A binder for this site on the 4a-hydroxytetrahydrobiopterin dehydratase from Mesonia faces a problem of mixed chemistry. Aromatic rings lie among charged and polar groups, along a helix and a neighboring strand. Covering the rings releases ordered water, but burying a polar group costs energy unless it finds a new partner.

Target sequence: MSKLSETEINKRLEKLEGWQFEQNSIQTKFEFENFKETFSIMTRIAFEAEAQQHHPEWTNVFNTLSISLSTHDAGGVTEKDFKMAETIEKLIQTS

Starting minibinder, 82 residues: SILEDAIEVTREYLDNVGDPEFAYDFYFEVDVDYDNATSGGPYATFRFPDDAPAADPGSEEARERRRRALEAILRALEELAA

Predicted structure:
Amino acid sequence: MSKLSETEINKRLEKLEGWQFEQNSIQTKFEFENFKETFSIMTRIAFEAEAQQHHPEWTNVFNTLSISLSTHDAGGVTEKDFKMAETIEKLIQTS
Amino acid sequence: SILEDAIEVTREYLDNVGDPEFAYDFYFEVDVDYDNATSGGPYATFRFPDDAPAADPGSEEARERRRRALEAILRALEELAA
């Protein structure tokens, strides 16, 4: 697994609204209506993280969810991070 | 709804907790903190297997750990639904 260059990362982020490249990771923050919805989507993301064997670094406070994705073994952002980010976006859009 | 979908998926994993096909893809621990004195509301913490030594996913111990996590999640989701 090889990390992506910053140019490659920025190109992919053009199609991933709301995410930015900072601190050697891709990051976003979601705000939901309440804790019920936030916890529900976190549960769905957790199942996908296990299925993909790739886990986000995240923080939940009430109705907010902050997510940071990077690939520790690669020392940066990889294809796995973008696959997980796209999965997360799909889960939110279809739920 | 998002909540109903989460309940359904959680129940599916719980129903299949002993199935080897589900064992590889499912390790995590969940803690929901309902104390909102300092945070302005409840929050959840998820811990994934990467943060703990790998165990035999087919073992009885691993299966029981998965079952406990899924039951805790389902209990929390159902409480939020009530």

All structures and changes in binding described here come from computation, not experiment.

At the start, the binder's first helix lies along target S40, R44 and F47, its strands reach F35, F39 and N60, and its second helix also covers F39. Each round mutates the incumbent, the best design so far, which is replaced only when a variant does better.

## Round 1: F48L

F48L leaves the modelled interface about as it was. In a binder loop, F48 rests against target A46, H55 and W58, whereas the smaller leucine makes no lasting contact. The ring seems dispensable here, but the incumbent keeps it.

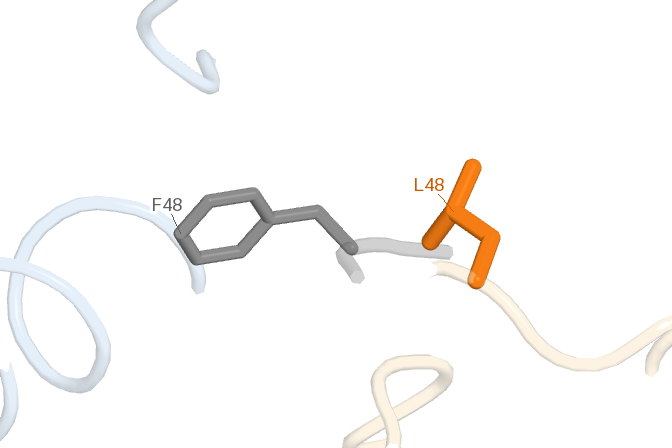
F48L with the old binder laid onto the new pose and no target residue in range; close-ups show old side chains gray, new ones orange and target residues blue. Each close-up shows one of several predicted models, with close polar atoms joined by dashes; only those that persist from model to model count as bonds in the text.

## Round 2: Y27W/D50G

Y27W/D50G, in the binder's loops, is expected to hurt. Binder Y27 hydrogen-bonds to target E50 through the backbone, and binder D50 has no regular partner. The variant cannot be placed reliably on the target. Glycine may loosen its loop, but the two effects cannot be separated.

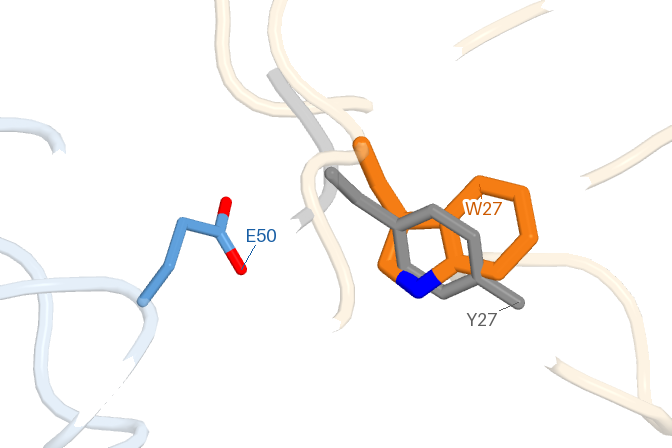
Y27W beside target E50.

## Round 3: V9Q/P42A

With V9Q/P42A, the modelled interface deteriorates and the binding mode becomes uncertain. Binder V9, on the first helix, touches target R44 and F47. Binder P42, in a loop, meets target F35 and F62 and shares a backbone hydrogen bond with F62. Alanine could keep that bond, but lacks the ring that may hold the loop in position.

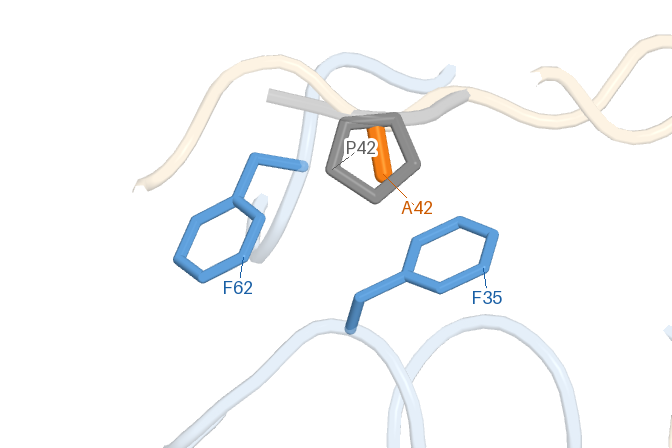
P42A beside target F35 and F62.

## Round 4: F28L/L80M

F28L/L80M makes little predicted difference and is set aside. At binder loop position 28, leucine keeps target A46 but gives up F47 and E50. On the second helix, methionine covers target F35, K36 and F39 as leucine does, and adds a backbone hydrogen bond to K36. Losses and gains may cancel, or both may be small.

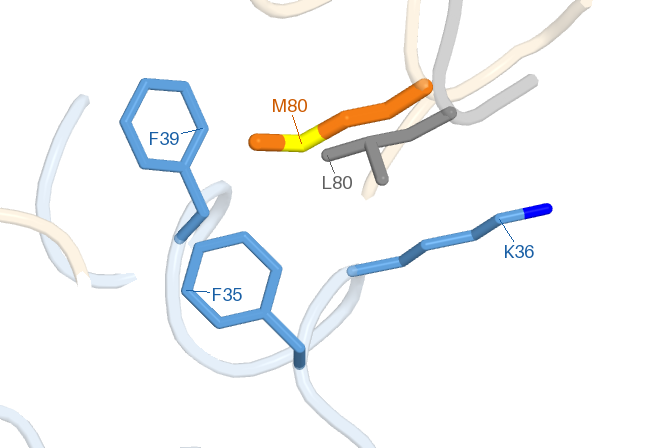
L80M among target F35, K36 and F39.

## Round 5: Y24G

Y24G improves the modelled interface and enters the incumbent. Neither residue at this loop position holds a contact with the target. Elsewhere, binder F48 gains target E50 while binder I73 loses target T43, which hardly explains the result. Glycine may allow a more favorable loop conformation.

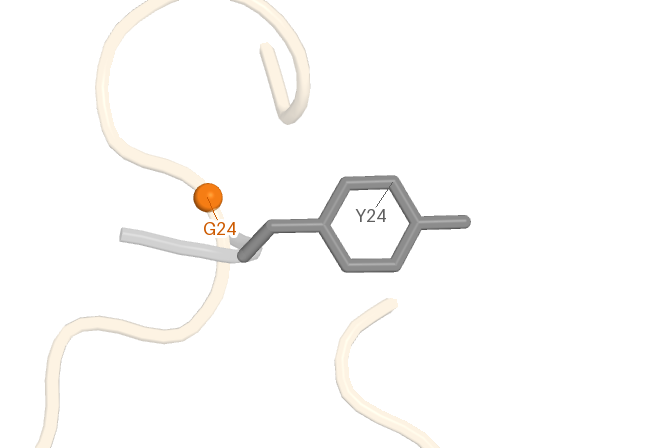
Y24G, with no target residue near enough to draw.

## Round 6: V9Q/T10F

V9Q/T10F is expected to hurt badly. Both original residues lean on target F47 from the binder's first helix, and the variant has no dependable placement. A phenyl ring may be too bulky for the threonine's space, although the glutamine is a suspect too.

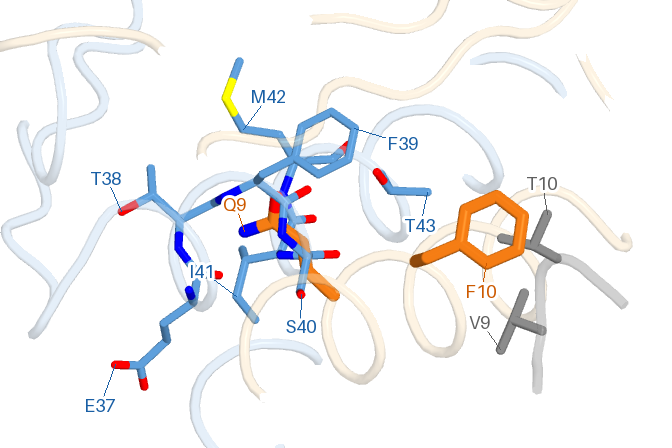
T10F and V9Q laid onto the earlier design's pose, with target residues E37 through T43.

## Round 7: G40R

The modelled interface holds level under G40R, so the glycine stays. The binder loop grazes target F62 with glycine and reaches target V61 with arginine. A long charged chain presumably adds little here, with no salt bridge to make.

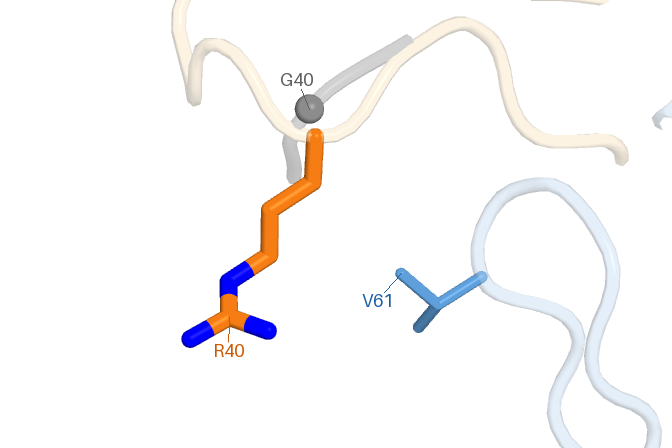
G40R beside target V61.

## Round 8: V9Q/Y43R

V9Q/Y43R is expected to help, and both mutations are carried forward. Binder Q9 keeps the valine's contact with target F47 and adds a hydrogen bond to R44, a natural partner for an amide oxygen. On the binder's second strand, tyrosine lies against target N60, while arginine only brushes F35, N60 and V61. Binder I73 also regains target T43.

Glutamine is thus acceptable at position 9, shifting suspicion for rounds 3 and 6 toward P42A and T10F.

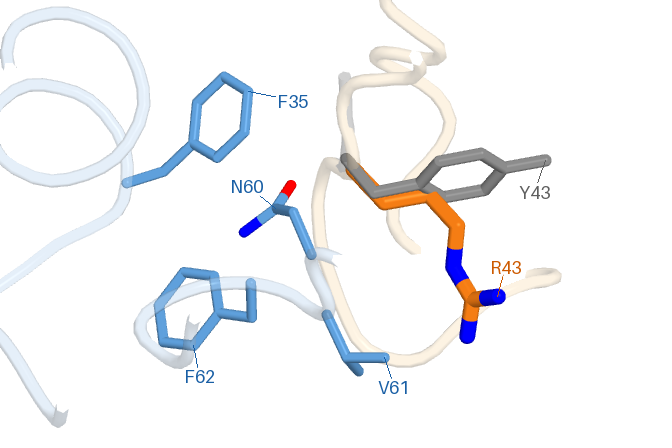
Y43R near target F35, N60, V61 and F62.

## Round 9: A6P/Q9D

The modelled interface deteriorates with A6P/Q9D, both in the binder's first helix. Proline keeps the alanine's contact with target S40 and adds R44, but tends to distort helices, and binder I2 loses its packing against target S40 and I41 while gaining a backbone hydrogen bond to S40. The shorter aspartate, despite its complementary charge, drops the bond to target R44 and scarcely reaches F47. Either mutation could be responsible.

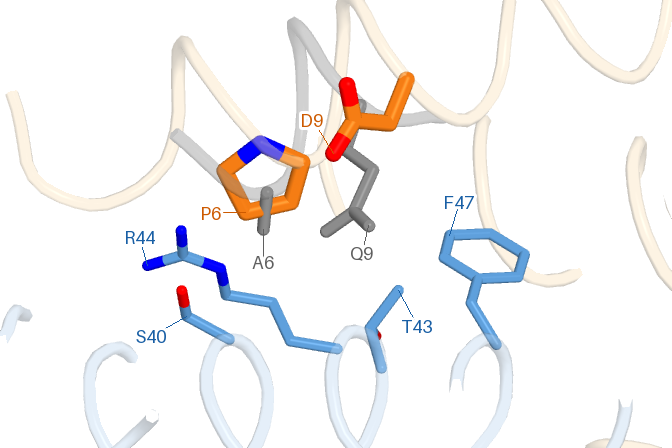
A6P and Q9D with target S40, T43, R44 and F47.

## Round 10: A6R

A6R makes the modelled interface deteriorate sharply. Where alanine sits against target S40, arginine also presses toward target R44, bringing positive charges together. Binder Q9 loses its hydrogen bond to that residue, and binder I2 loses target E37. Repulsion and crowding probably outweigh a new contact between binder I73 and target F47.

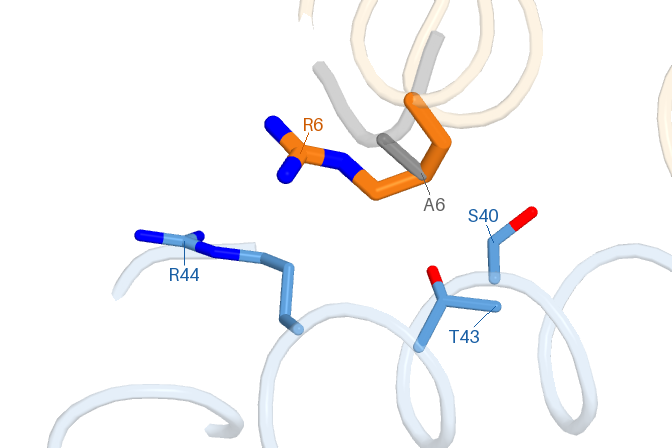
A6R with target S40, T43 and R44.

## Round 11: Q9T

Q9T is expected to hurt. Threonine still touches target F47 but makes no hydrogen bond to R44, and binder I73 slips off target T43. This single mutation supports glutamine at position 9, plausibly for its reach and because β-branched residues suit helices less well.

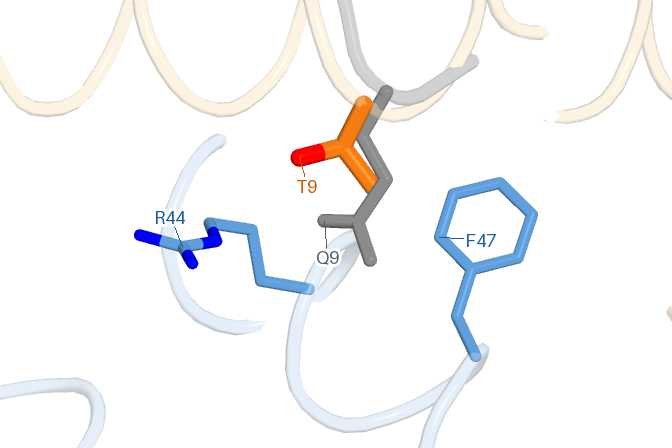
Q9T beside target R44 and F47.

## Round 12: Y13R/F48W

With Y13R/F48W the modelled interface improves, giving a new incumbent. On the first helix, arginine touches target F47 as tyrosine does, and a cation can pair well with an aromatic face. Binder W48 presents a broader ring to target A46, H55 and W58, though it loses A49. Binder A6 gains target T43, and binder A44 gains target M42.

Neither mutation can be credited alone. The bond from binder Q9 to target R44 disappears, so it is evidently not essential.

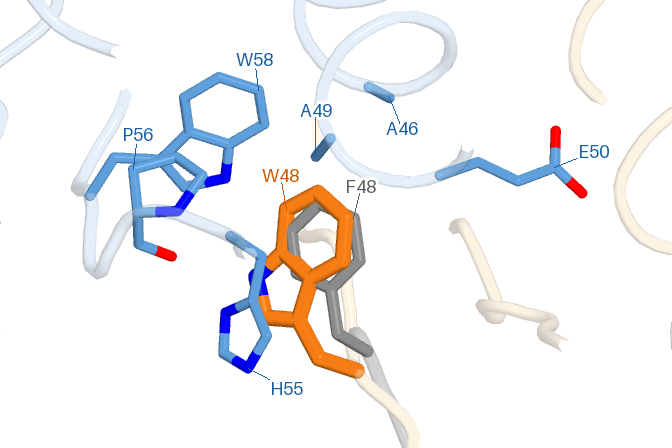
F48W among target A46, A49, E50, H55, P56 and W58.

## Round 13: P42Y/R43V

P42Y/R43V is expected to hurt severely. It replaces the binder proline that fits against target F35 and F62, along with the lightly engaged arginine beside it, and no convincing complex emerges. As in round 3, losing proline coincides with losing a defined pose, although again a second mutation is present.

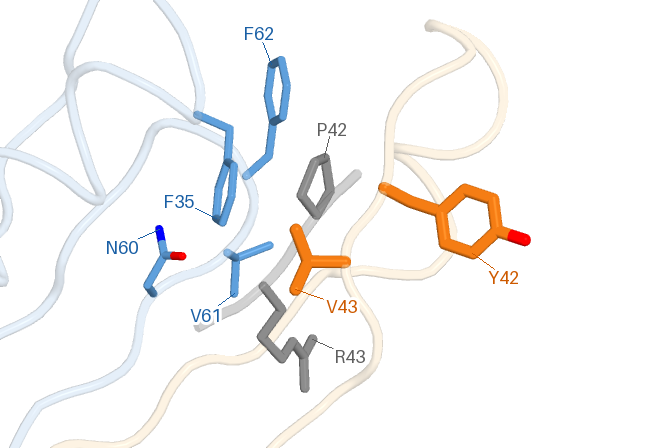
P42Y and R43V with target F35, N60, V61 and F62.

## Round 14: R43H/L70Q

Under R43H/L70Q, the modelled interface deteriorates. Histidine settles against target N60, which arginine only skims. On the binder's second helix, L70 covers target F47, and glutamine lets that contact go. Lost hydrophobic cover is a plausible cause, though the histidine may contribute.

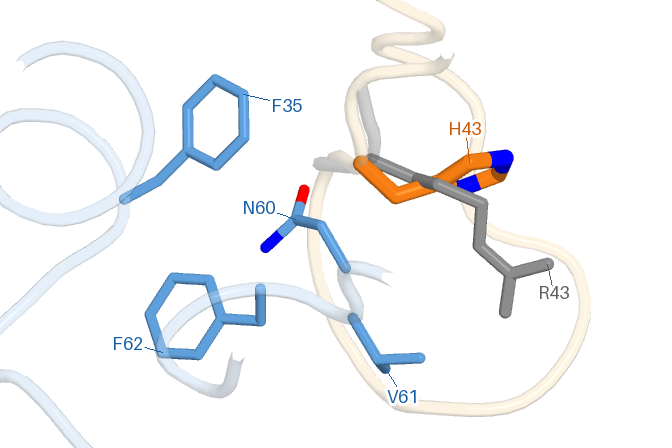
R43H with target F35, N60, V61 and F62.

## Round 15: G41K

G41K is expected neither to help nor to hurt, and is not kept. Lysine lies against target F62, which the loop glycine hardly reaches. As in round 7, extra contact at this edge brings no evident benefit.

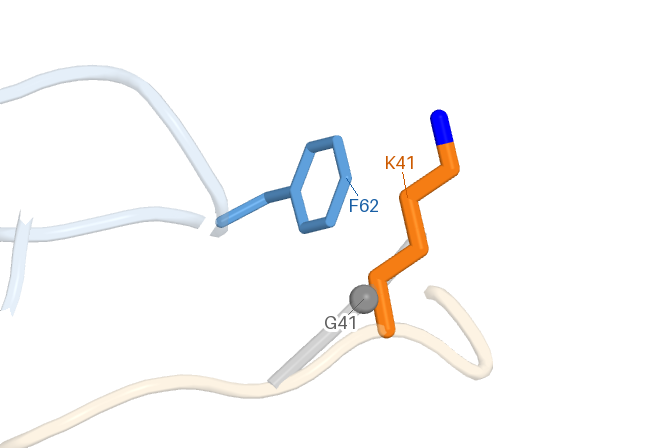
G41K beside target F62.

## Round 16: Y27W/Y34L

Y27W/Y34L improves the modelled interface, and both mutations join the incumbent. By now neither loop tyrosine has a persistent contact. Binder W27 lays its larger ring against target E50 and H55, while binder L34 adds nonpolar contact with target F35. Either or both may supply the gain. The same tryptophan appears in round 2, so that setback may reflect D50G or the earlier background.

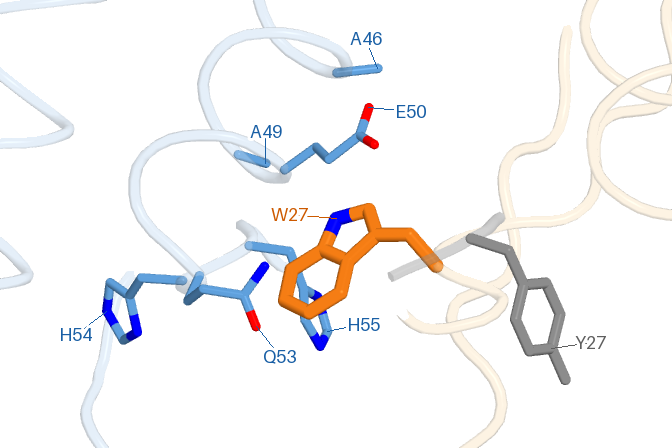
Y27W with target A46, A49, E50, Q53, H54 and H55.

## Round 17: E21D/D25R

E21D/D25R leaves the modelled interface essentially unchanged and is not adopted. Binder loop position 21 stays clear of the target with either acid. Binder R25 gains a backbone hydrogen bond to target E50 that aspartate lacks, but no salt bridge forms despite their opposite charges.

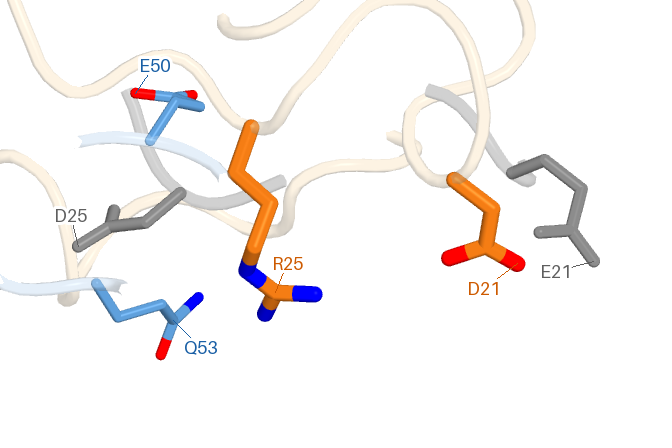
D25R and E21D near target E50 and Q53, with the old binder laid onto the new pose.

## Round 18: D51E/A72I

No appreciable change in binding is predicted for D51E/A72I, and the incumbent stands. Binder positions 51, in a loop, and 72, on the second helix, make no sustained target contact before or after, so the added bulk apparently has nothing to engage.

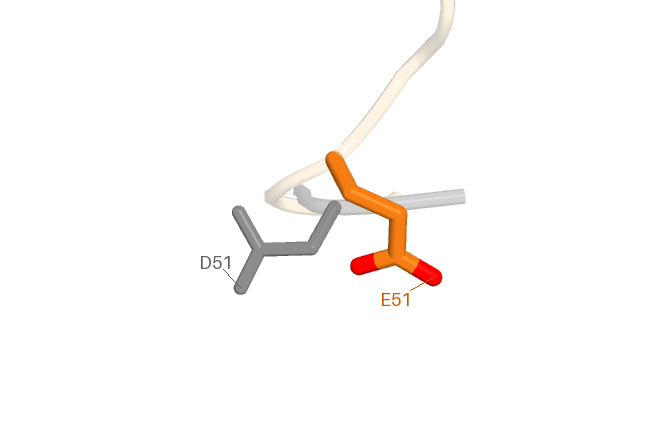
D51E, with no target residue near enough to draw.

## What the target wants

The best design overall comes from round 16 and carries V9Q/Y13R/Y24G/Y27W/Y34L/Y43R/F48W. Its modelled interface is confidently predicted and much improved over the start.

Final sequence: SILEDAIEQTRERLDNVGDPEFAGDFWFEVDVDLDNATSGGPRATFRWPDDAPAADPGSEEARERRRRALEAILRALEELAA

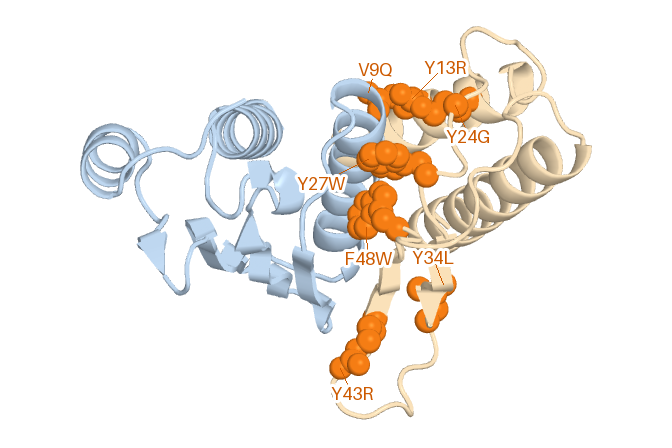
The final complex, target pale blue and binder pale orange, with side chains that differ from the start as orange spheres.

The predictions favor broad, largely nonpolar cover for the target's aromatic residues. Target F35 and F39 lie under binder V32, L34, A44, F46, I73, A76, L77 and L80, though most of these are never varied. Target F47 is covered by binder F28 and L70, together with Q9, T10 and R13. Around target A46, E50, H55 and W58, tryptophans at binder positions 27 and 48 feature in improving pairs, although position 48 also tolerates leucine.

Near target R44, the predictions favor a small residue at binder position 6 and glutamine at 9, with binder D5 supplying a salt bridge in the final model. At the target's strand, binder P42 and A44 make backbone hydrogen bonds to F62 and N60, and the proline appears worth keeping. Away from the contacts, glycine is preferred to tyrosine at binder position 24.

The clearest thing to avoid is a large cation at binder position 6, next to target R44. Shortening Q9 to threonine is also disfavored. Paired mutations warn more tentatively against proline at binder position 6, bulk at 10 and a polar residue at 70, while long basic side chains at 40 and 41 bring no predicted gain.